The starting design is a nanobody of 116 residues, set against an acylphosphatase from Actinomycetes and meeting it mainly through the CDR2 and CDR3 loops. All structures and binding outcomes described here come from computation, not measurement.

Target sequence: MIRVRAVVTGTVQGVGFRYATYREAQRLGLAGLVRNQADGGVEVEAEGDADAVGQLVTWLKAGPAHARVRQVRVSGREPRGDTGFEVEGDT

Starting nanobody: QLQLVESGGGLVQAGGSMRLSCAASGSISFTEHGWHRQAPGKQRELVAAILTENPLYDDSVKGRFTISRDNTKNTVYLQMNSLKVEDTAVYYCARYEKSRGGKTYWGQGTQVTVSS

Modelled complex:
């Protein structure tokens, strides 16, 4: 089990990014959260099976249709035992 | 029992290179592995993972570190280039089980010290 924090930059707010991330995380069986950042980015934390986390990070580099992802910056974290994946509001 | 043994750590000057090795006691074919590091006073953090698709890297090491494997030698590697003082840590090899709530197996760690 691994956990990462990913910060997604680009044209990524107002394009359904958080909901699409939630759906992808559910498909992959991942726990964590997604939220908008005040600077226009999207923050994702995901934990679970290492391969599934890697697949989510790869998916984030493309995102949903109409998103324009410039960069995904990944930071390693310690798993904290989240049981679900939450969509959070703006920060 | 699965055992993981790290080697290749030591002292190196900033800008230098070093390769860590992780010898597994059993087959590593179709298994997932990672390298984690723990600096003094900090939590252990994922550095790189070798998965079924593309490798996953912490952003601070992307472009400088490369994780790889040799399945014939049951060994996972971390090639570290352009080392910085902030890379100083104990480096741990990990193997991740795929089962729900899957266990992580850890090595004993190898010290990497980068001097300026």
């Amino acid at each position: 089990m691994i956990r990462v924090r990913a910060v997604v930059t680009g044209t990524v707010q107002g394009v359904g990014f958080r909901y699409a991330t939630y759906r992808e995380a559910q498909r992959l069986g991942l726990a964590g959260l997604v939220r908008n950042q005040a600077d226009g980015g999207v923050e994702v934390e995901a934990e679970g099976d290492a391969d599934a986390v890697g697949q989510l990070v790869t998916w984030l580099k493309a995102g949903p249709a109409h998103a324009r992802v410039r960069q995904v910056r990944v930071s390693g974290r310690e798993p904290r035992g989240d049981t679900g994946f939450e969509v959070e509001g703006d920060t | 029992q699965l055992q993981l043994v790290e080697s290749g750590g030591g002292l190196v000057q900033a800008g230098g290179s070093m390769r860590l090795s992780c010898a597994a006691s059993g087959s590593i074919s179709f298994t997932e592995h990672g390298w984690h590091r723990q600096a003094p006073g900090k939590q252990r953090e994922l550095v790189a993972a070798i998965l079924t698709e593309n490798p996953l890297y912490d952003d601070s090491v992307k472009g400088r570190f490369t994780i790889s494997r040799d399945n014939t030698k049951n060994t996972v590697y971390l090639q570290m280039n352009s080392l910085k003082v902030e890379d100083t840590a104990v480096y741990y090899c990990a193997r991740y089980e795929k089962s729900r709530g899957g266990k992580t197996y850890w090595g004993q760690g190898t010290q990497v010290t980068v001097s300026s």

Residues are numbered sequentially along each chain, not by an antibody scheme. In CDR3, binder Y96 rests against target I2 and A50, while binder T104 hydrogen bonds to the backbone of target M1. In CDR2, L51 lies against the target's A50 and D51, T52 hydrogen bonds to that same D51, L56 meets target V57, and D58 hydrogen bonds to the backbone of target G76.

Binder D59 adds a salt bridge with target R73 and a backbone hydrogen bond with target V74. Like charges also come close: binder E32 sits near target D49 and D51, and binder K62 near target K61. This design is the first running best, and every replacement is made in the binder.

## Candidate 1

What happens with D to V at position 58 and Y to V at position 96?

Prediction: The pair is expected to hurt binding badly, and the model cannot place the binder with confidence. Valine cannot make the side-chain hydrogen bond to target G76, and it has less reach than tyrosine toward target I2 and A50. Either loss could be responsible.

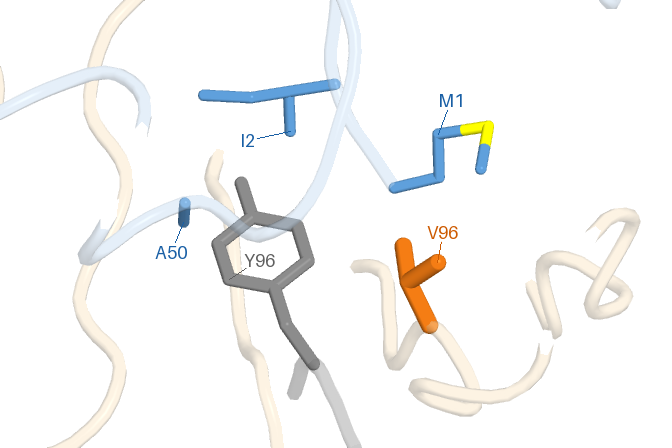
Y to V at position 96 beside target M1, I2 and A50, with the old side chain gray, the new one orange and target residues blue. In every panel, a dashed line is a polar contact in that particular model; the discussion ignores those that don't recur across predictions.

## Candidate 2

How does Y to D at position 96 fare alongside G to Y at position 101?

Prediction: This candidate is far less likely to bind, by the model, and has no reliable pose. Aspartate brings a charge to the nonpolar patch at target I2 and A50, a plausible mismatch. Binder G101 has no lasting contact to lose, though bulk there may also matter.

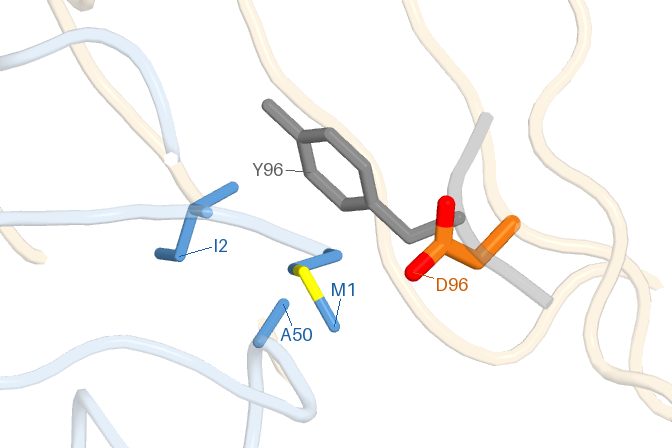
Y to D at position 96, overlaid on the earlier pose, with target M1, I2 and A50.

## Candidate 3

What about Y to L at position 57 with Y to G at position 96?

Prediction: These replacements are predicted to diminish binding greatly, leaving the placement uncertain. Binder Y57 only grazes target V74, whereas glycine at 96 removes the whole side chain that covers target I2 and A50. Position 96 is the likelier cause, but the pair cannot establish that.

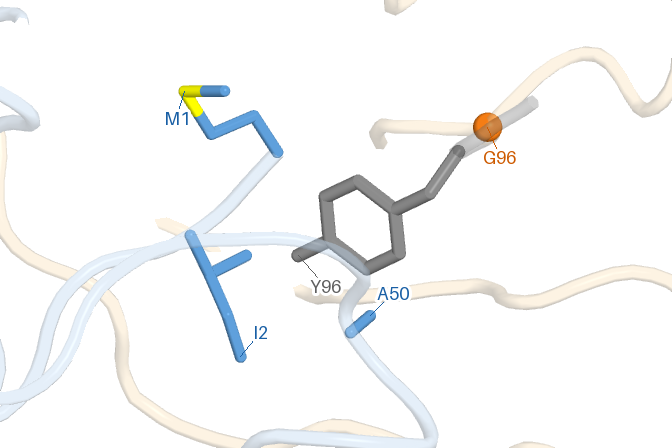
Y to G at position 96, overlaid on the earlier pose, with target M1, I2 and A50.

## Candidate 4

What does Y to A at position 96 do alone?

Prediction: It is expected to hurt severely, and no dependable complex emerges. Alanine is nonpolar, but its methyl group offers much less surface than an aromatic ring. With the position now isolated, it seems that target I2 and A50 need a large side chain to cover them.

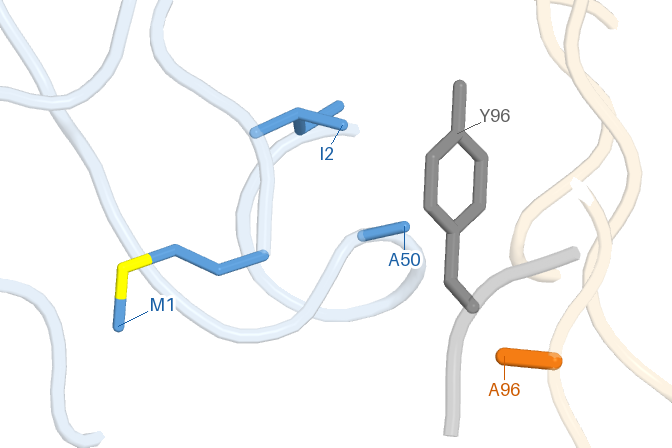
Y to A at position 96, overlaid on the earlier pose, with target M1, I2 and A50.

## Candidate 5

What follows from K to R at position 98 and T to I at position 104?

Prediction: By the model, binding becomes much less likely, with no settled pose. Arginine keeps the positive charge that binder K98 holds at the edge of target D49 and D51, but changes its shape. Isoleucine lacks the hydroxyl that bonds to the backbone of target M1. Their effects cannot be separated here.

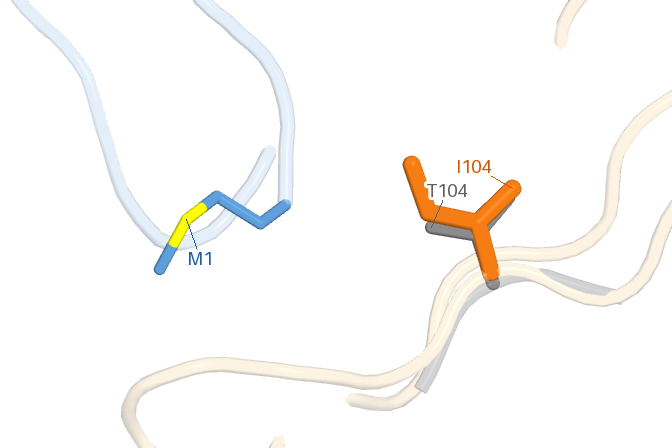
T to I at position 104, overlaid on the earlier pose, with target M1.

## Candidate 6

And if L to F at position 51 accompanies T to I at position 104?

Prediction: The combination is predicted to diminish binding sharply, and the binder's position is unresolved. The hydroxyl facing target M1 is again missing, and phenylalanine may be too bulky where leucine meets target A50 and D51. The shared replacement at 104 is a suspect, though neither candidate tests it alone.

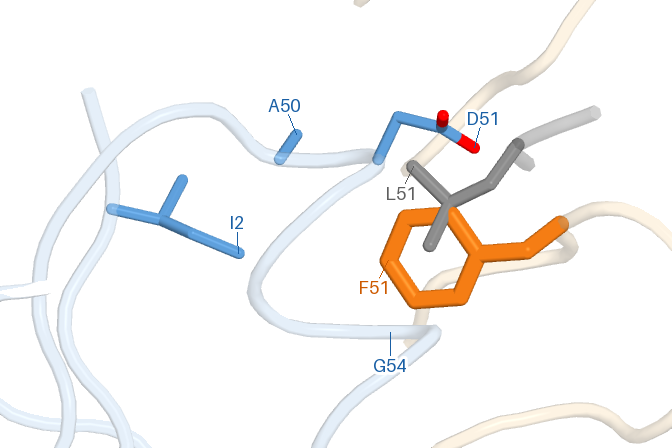
L to F at position 51, with target I2, A50, D51 and G54.

## Candidate 7

How does the design respond to K to T at position 98?

Prediction: It is far less likely to bind, by the model, which finds no convincing arrangement. Lysine only brushes target D49 and D51, but opposite charges attract without tight packing. Short, neutral threonine probably gives up that attraction.

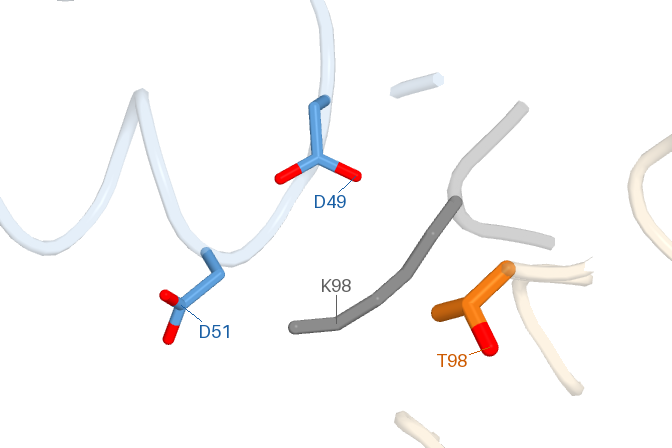
K to T at position 98, overlaid on the earlier pose, with target D49 and D51.

## Candidate 8

What comes of D to H at position 58 with G to Y at position 101?

Prediction: Together they are expected to hurt greatly, and the pose is unreliable. Histidine may not reproduce aspartate's hydrogen bond to the backbone of target G76. Tyrosine at 101 could also restrict a loop that glycine leaves flexible.

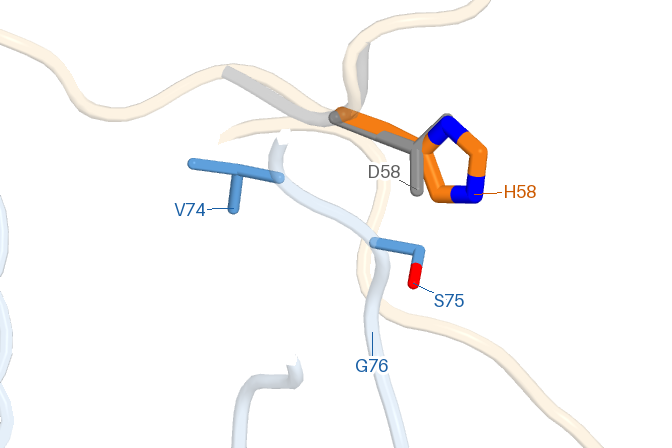
D to H at position 58, with target V74, S75 and G76.

## Candidate 9

What is the effect of L to M at position 56?

Prediction: This replacement is predicted to diminish binding steeply. Both residues are hydrophobic, but branched leucine may fit against target V57 better than the longer, more flexible methionine. With no trustworthy pose for the variant, the contacts do not explain why the loss is so large.

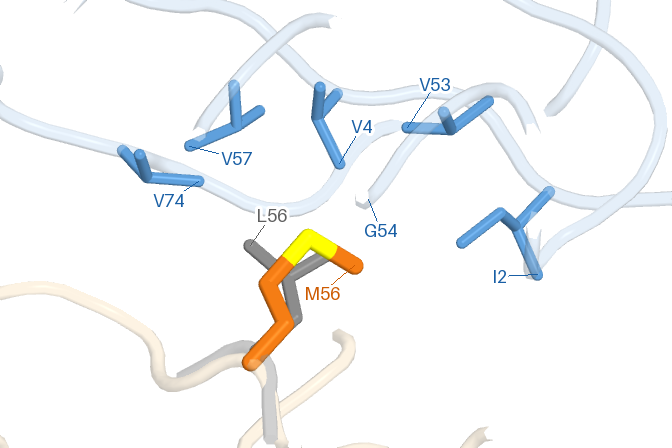
L to M at position 56, with target I2, V4, V53, G54, V57 and V74.

## Candidate 10

How does D to H at position 58 fare by itself?

Prediction: Binding is much less likely, by the model, and again no clear pose forms. Histidine is therefore enough for a large predicted loss without any change at 101. The hydrogen bond to target G76 probably depends on the size and geometry of aspartate.

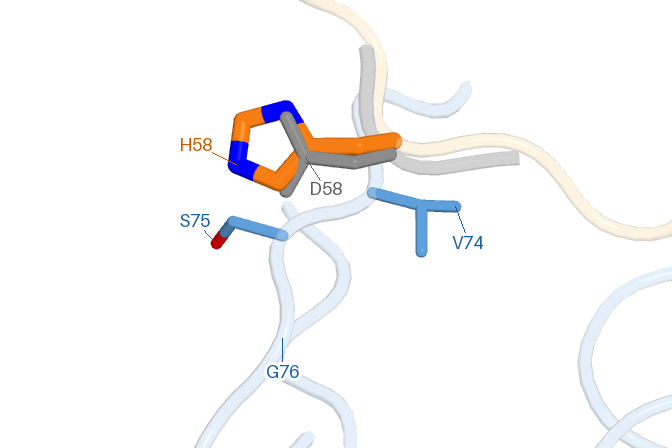
D to H at position 58, beside target V74, S75 and G76.

## Candidate 11

What happens with K to Y at position 98?

Prediction: Tyrosine is expected to hurt badly, leaving the docking uncertain. It has more reach than threonine but likewise offers no positive charge to target D49 and D51, which suggests that length cannot stand in for charge. The starting design remains the running best.

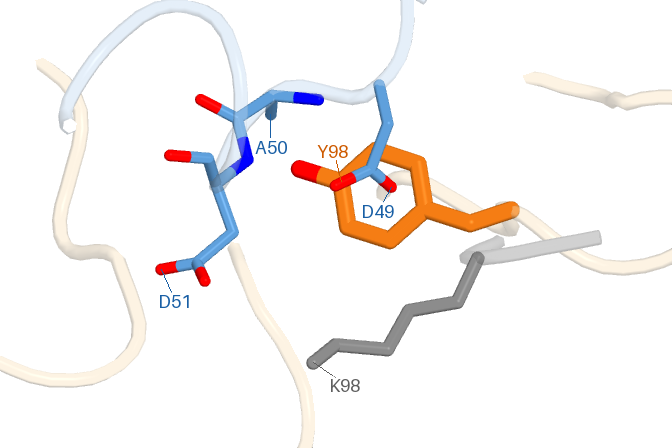
K to Y at position 98, overlaid on the earlier pose, with target D49, A50 and D51.

## Candidate 12

What about N to E at position 54 with G to I at position 101?

Prediction: The pair is predicted to boost binding, and both replacements enter the running best. Where asparagine has no lasting contact, the longer, negatively charged E54 hydrogen bonds to target T58 and forms a salt bridge with target K61. Binder I101 grazes target M1, and binder S99 gains a backbone hydrogen bond to target D49. The contacts point toward E54, although its effect is not isolated.

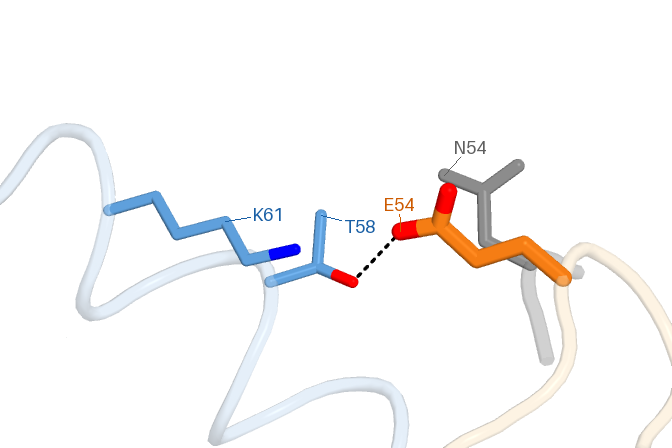
N to E at position 54, with target T58 and K61.

## Candidate 13

What follows from D to E at position 58 and Y to R at position 96?

Prediction: This candidate is far less likely to bind than the running best, by the model, and cannot be placed reliably. Glutamate keeps the charge, but its extra carbon may misalign the bond to target G76. Arginine is large, yet its charged tip seems ill suited to target I2 and A50. Neither is kept.

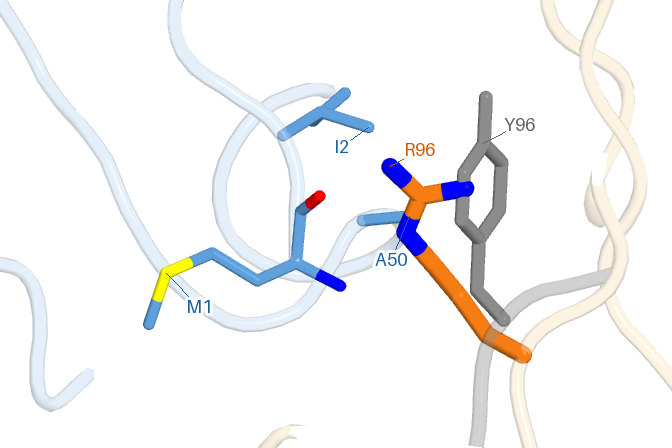
Y to R at position 96, overlaid on the earlier pose, with target M1, I2 and A50.

## Candidate 14

How does the design respond to T to S at position 52 and S to G at position 99?

Prediction: These replacements are expected to help, and the candidate becomes the running best. Binder S52 keeps threonine's backbone and side-chain hydrogen bonds to target D51, and binder G99 keeps the backbone bond to target D49. The unchanged contacts do not explain the gain, though smaller residues might let the loops settle more easily.

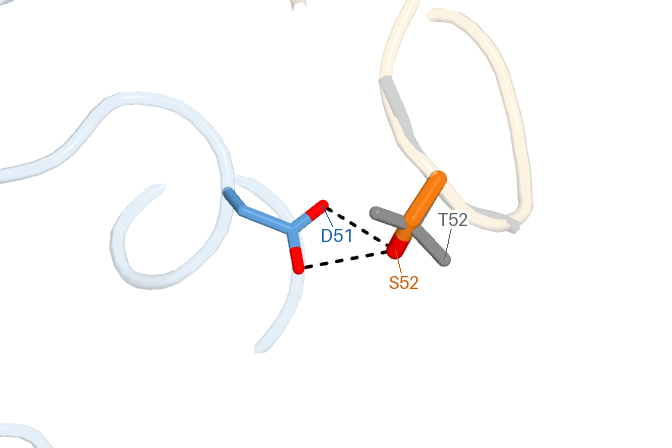
T to S at position 52, with target D51.

## Candidate 15

What comes of G to P at position 99 with R to D at position 100?

Prediction: They are predicted to diminish binding greatly, with no credible pose, and are dropped. Proline stiffens the backbone and lacks an amide hydrogen, which could break the bond to target D49. Binder R100 lightly contacts a region including target D49 and D82, so reversing its charge may add repulsion.

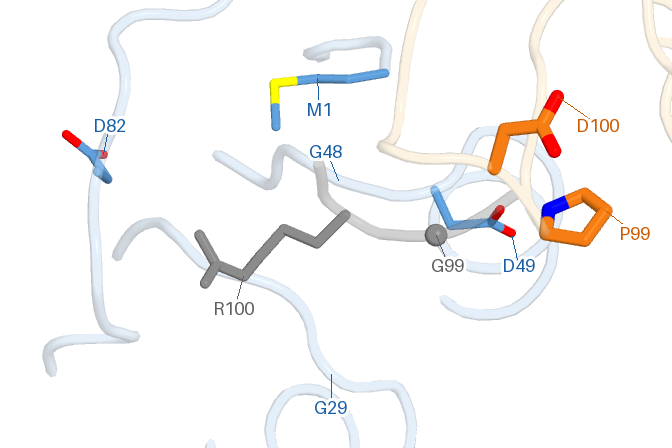
G to P at position 99 and R to D at position 100, overlaid on the earlier pose, with target M1, G29, G48, D49 and D82.

## Candidate 16

What does I to G at position 101 do?

Prediction: Restoring glycine makes binding more likely, by the model, and gives a new running best. Going into this candidate, I101 holds no steady contact, and the glycine only skims target M1. Loop freedom is thus a likelier explanation than packing. The result also hints that candidate 12 owes its gain to E54.

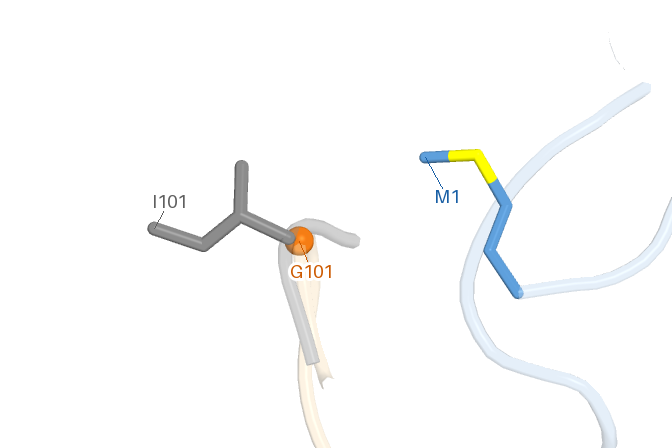
I to G at position 101, with target M1.

## Candidate 17

What is the effect of L to I at position 51?

Prediction: It is expected to hurt and is not kept. Leucine in the running best lies against target A50, and isoleucine touches target D51 as well. Binder E53 gains contacts with target Q55 and T58, but binder E32 comes close to the like-charged target D49. That repulsion may outweigh the gains, so added contacts need not mean a better design.

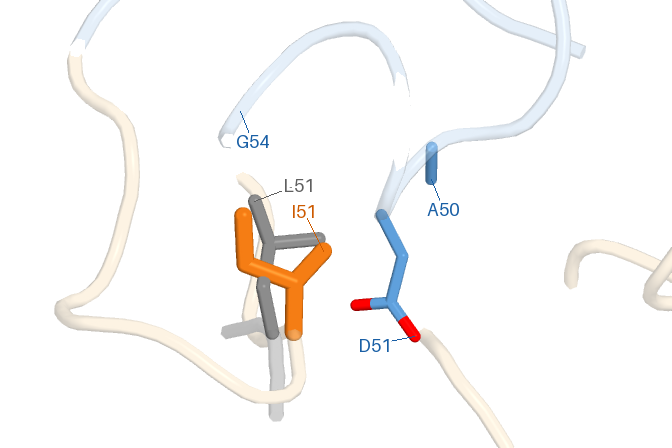
L to I at position 51, with target A50, D51 and G54.

## The overall best

Candidate 16 is the overall best and, by the model, is far more likely to bind than the starting design.

Final sequence: QLQLVESGGGLVQAGGSMRLSCAASGSISFTEHGWHRQAPGKQRELVAAILSEEPLYDDSVKGRFTISRDNTKNTVYLQMNSLKVEDTAVYYCARYEKGRGGKTYWGQGTQVTVSS

It carries T to S at position 52, N to E at position 54 and S to G at position 99. In its confidently predicted interface, binder K98 forms a salt bridge with target D51, and binder L46 rests against target I2. Binder E54 retains its hydrogen bond to target T58, though not the salt bridge with target K61.

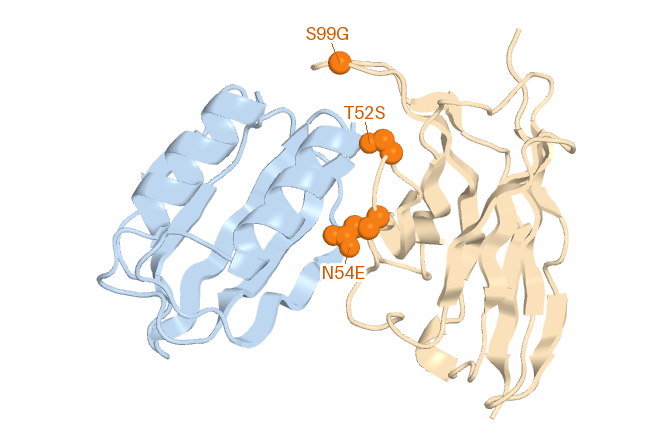
The final complex, with the target pale blue, the binder pale orange and side chains that differ from the start as orange spheres.

## What this target wants

The predictions favor closely fitted packing on the target's nonpolar residues: an aromatic tyrosine at binder position 96 for target I2 and A50, and leucines at 51 and 56 for target A50 and V57. For the target's acidic D49 and D51, they favor a binder with positive lysine at 98, a small hydroxyl side chain at 52, and a backbone free to hydrogen bond at 99.

Around these, the favored binder offers polar partners: E54 for target T58, D58 for target G76, D59 for target R73 and V74, and T104 for target M1. Flexible glycine is preferred at 101.

The predictions argue against shrinking or charging Y96, neutralizing K98, replacing D58, or exchanging either leucine even for a similar residue. Proline at 99, aspartate at 100 and isoleucine at 104 also look best avoided, though the evidence for each comes only from paired replacements.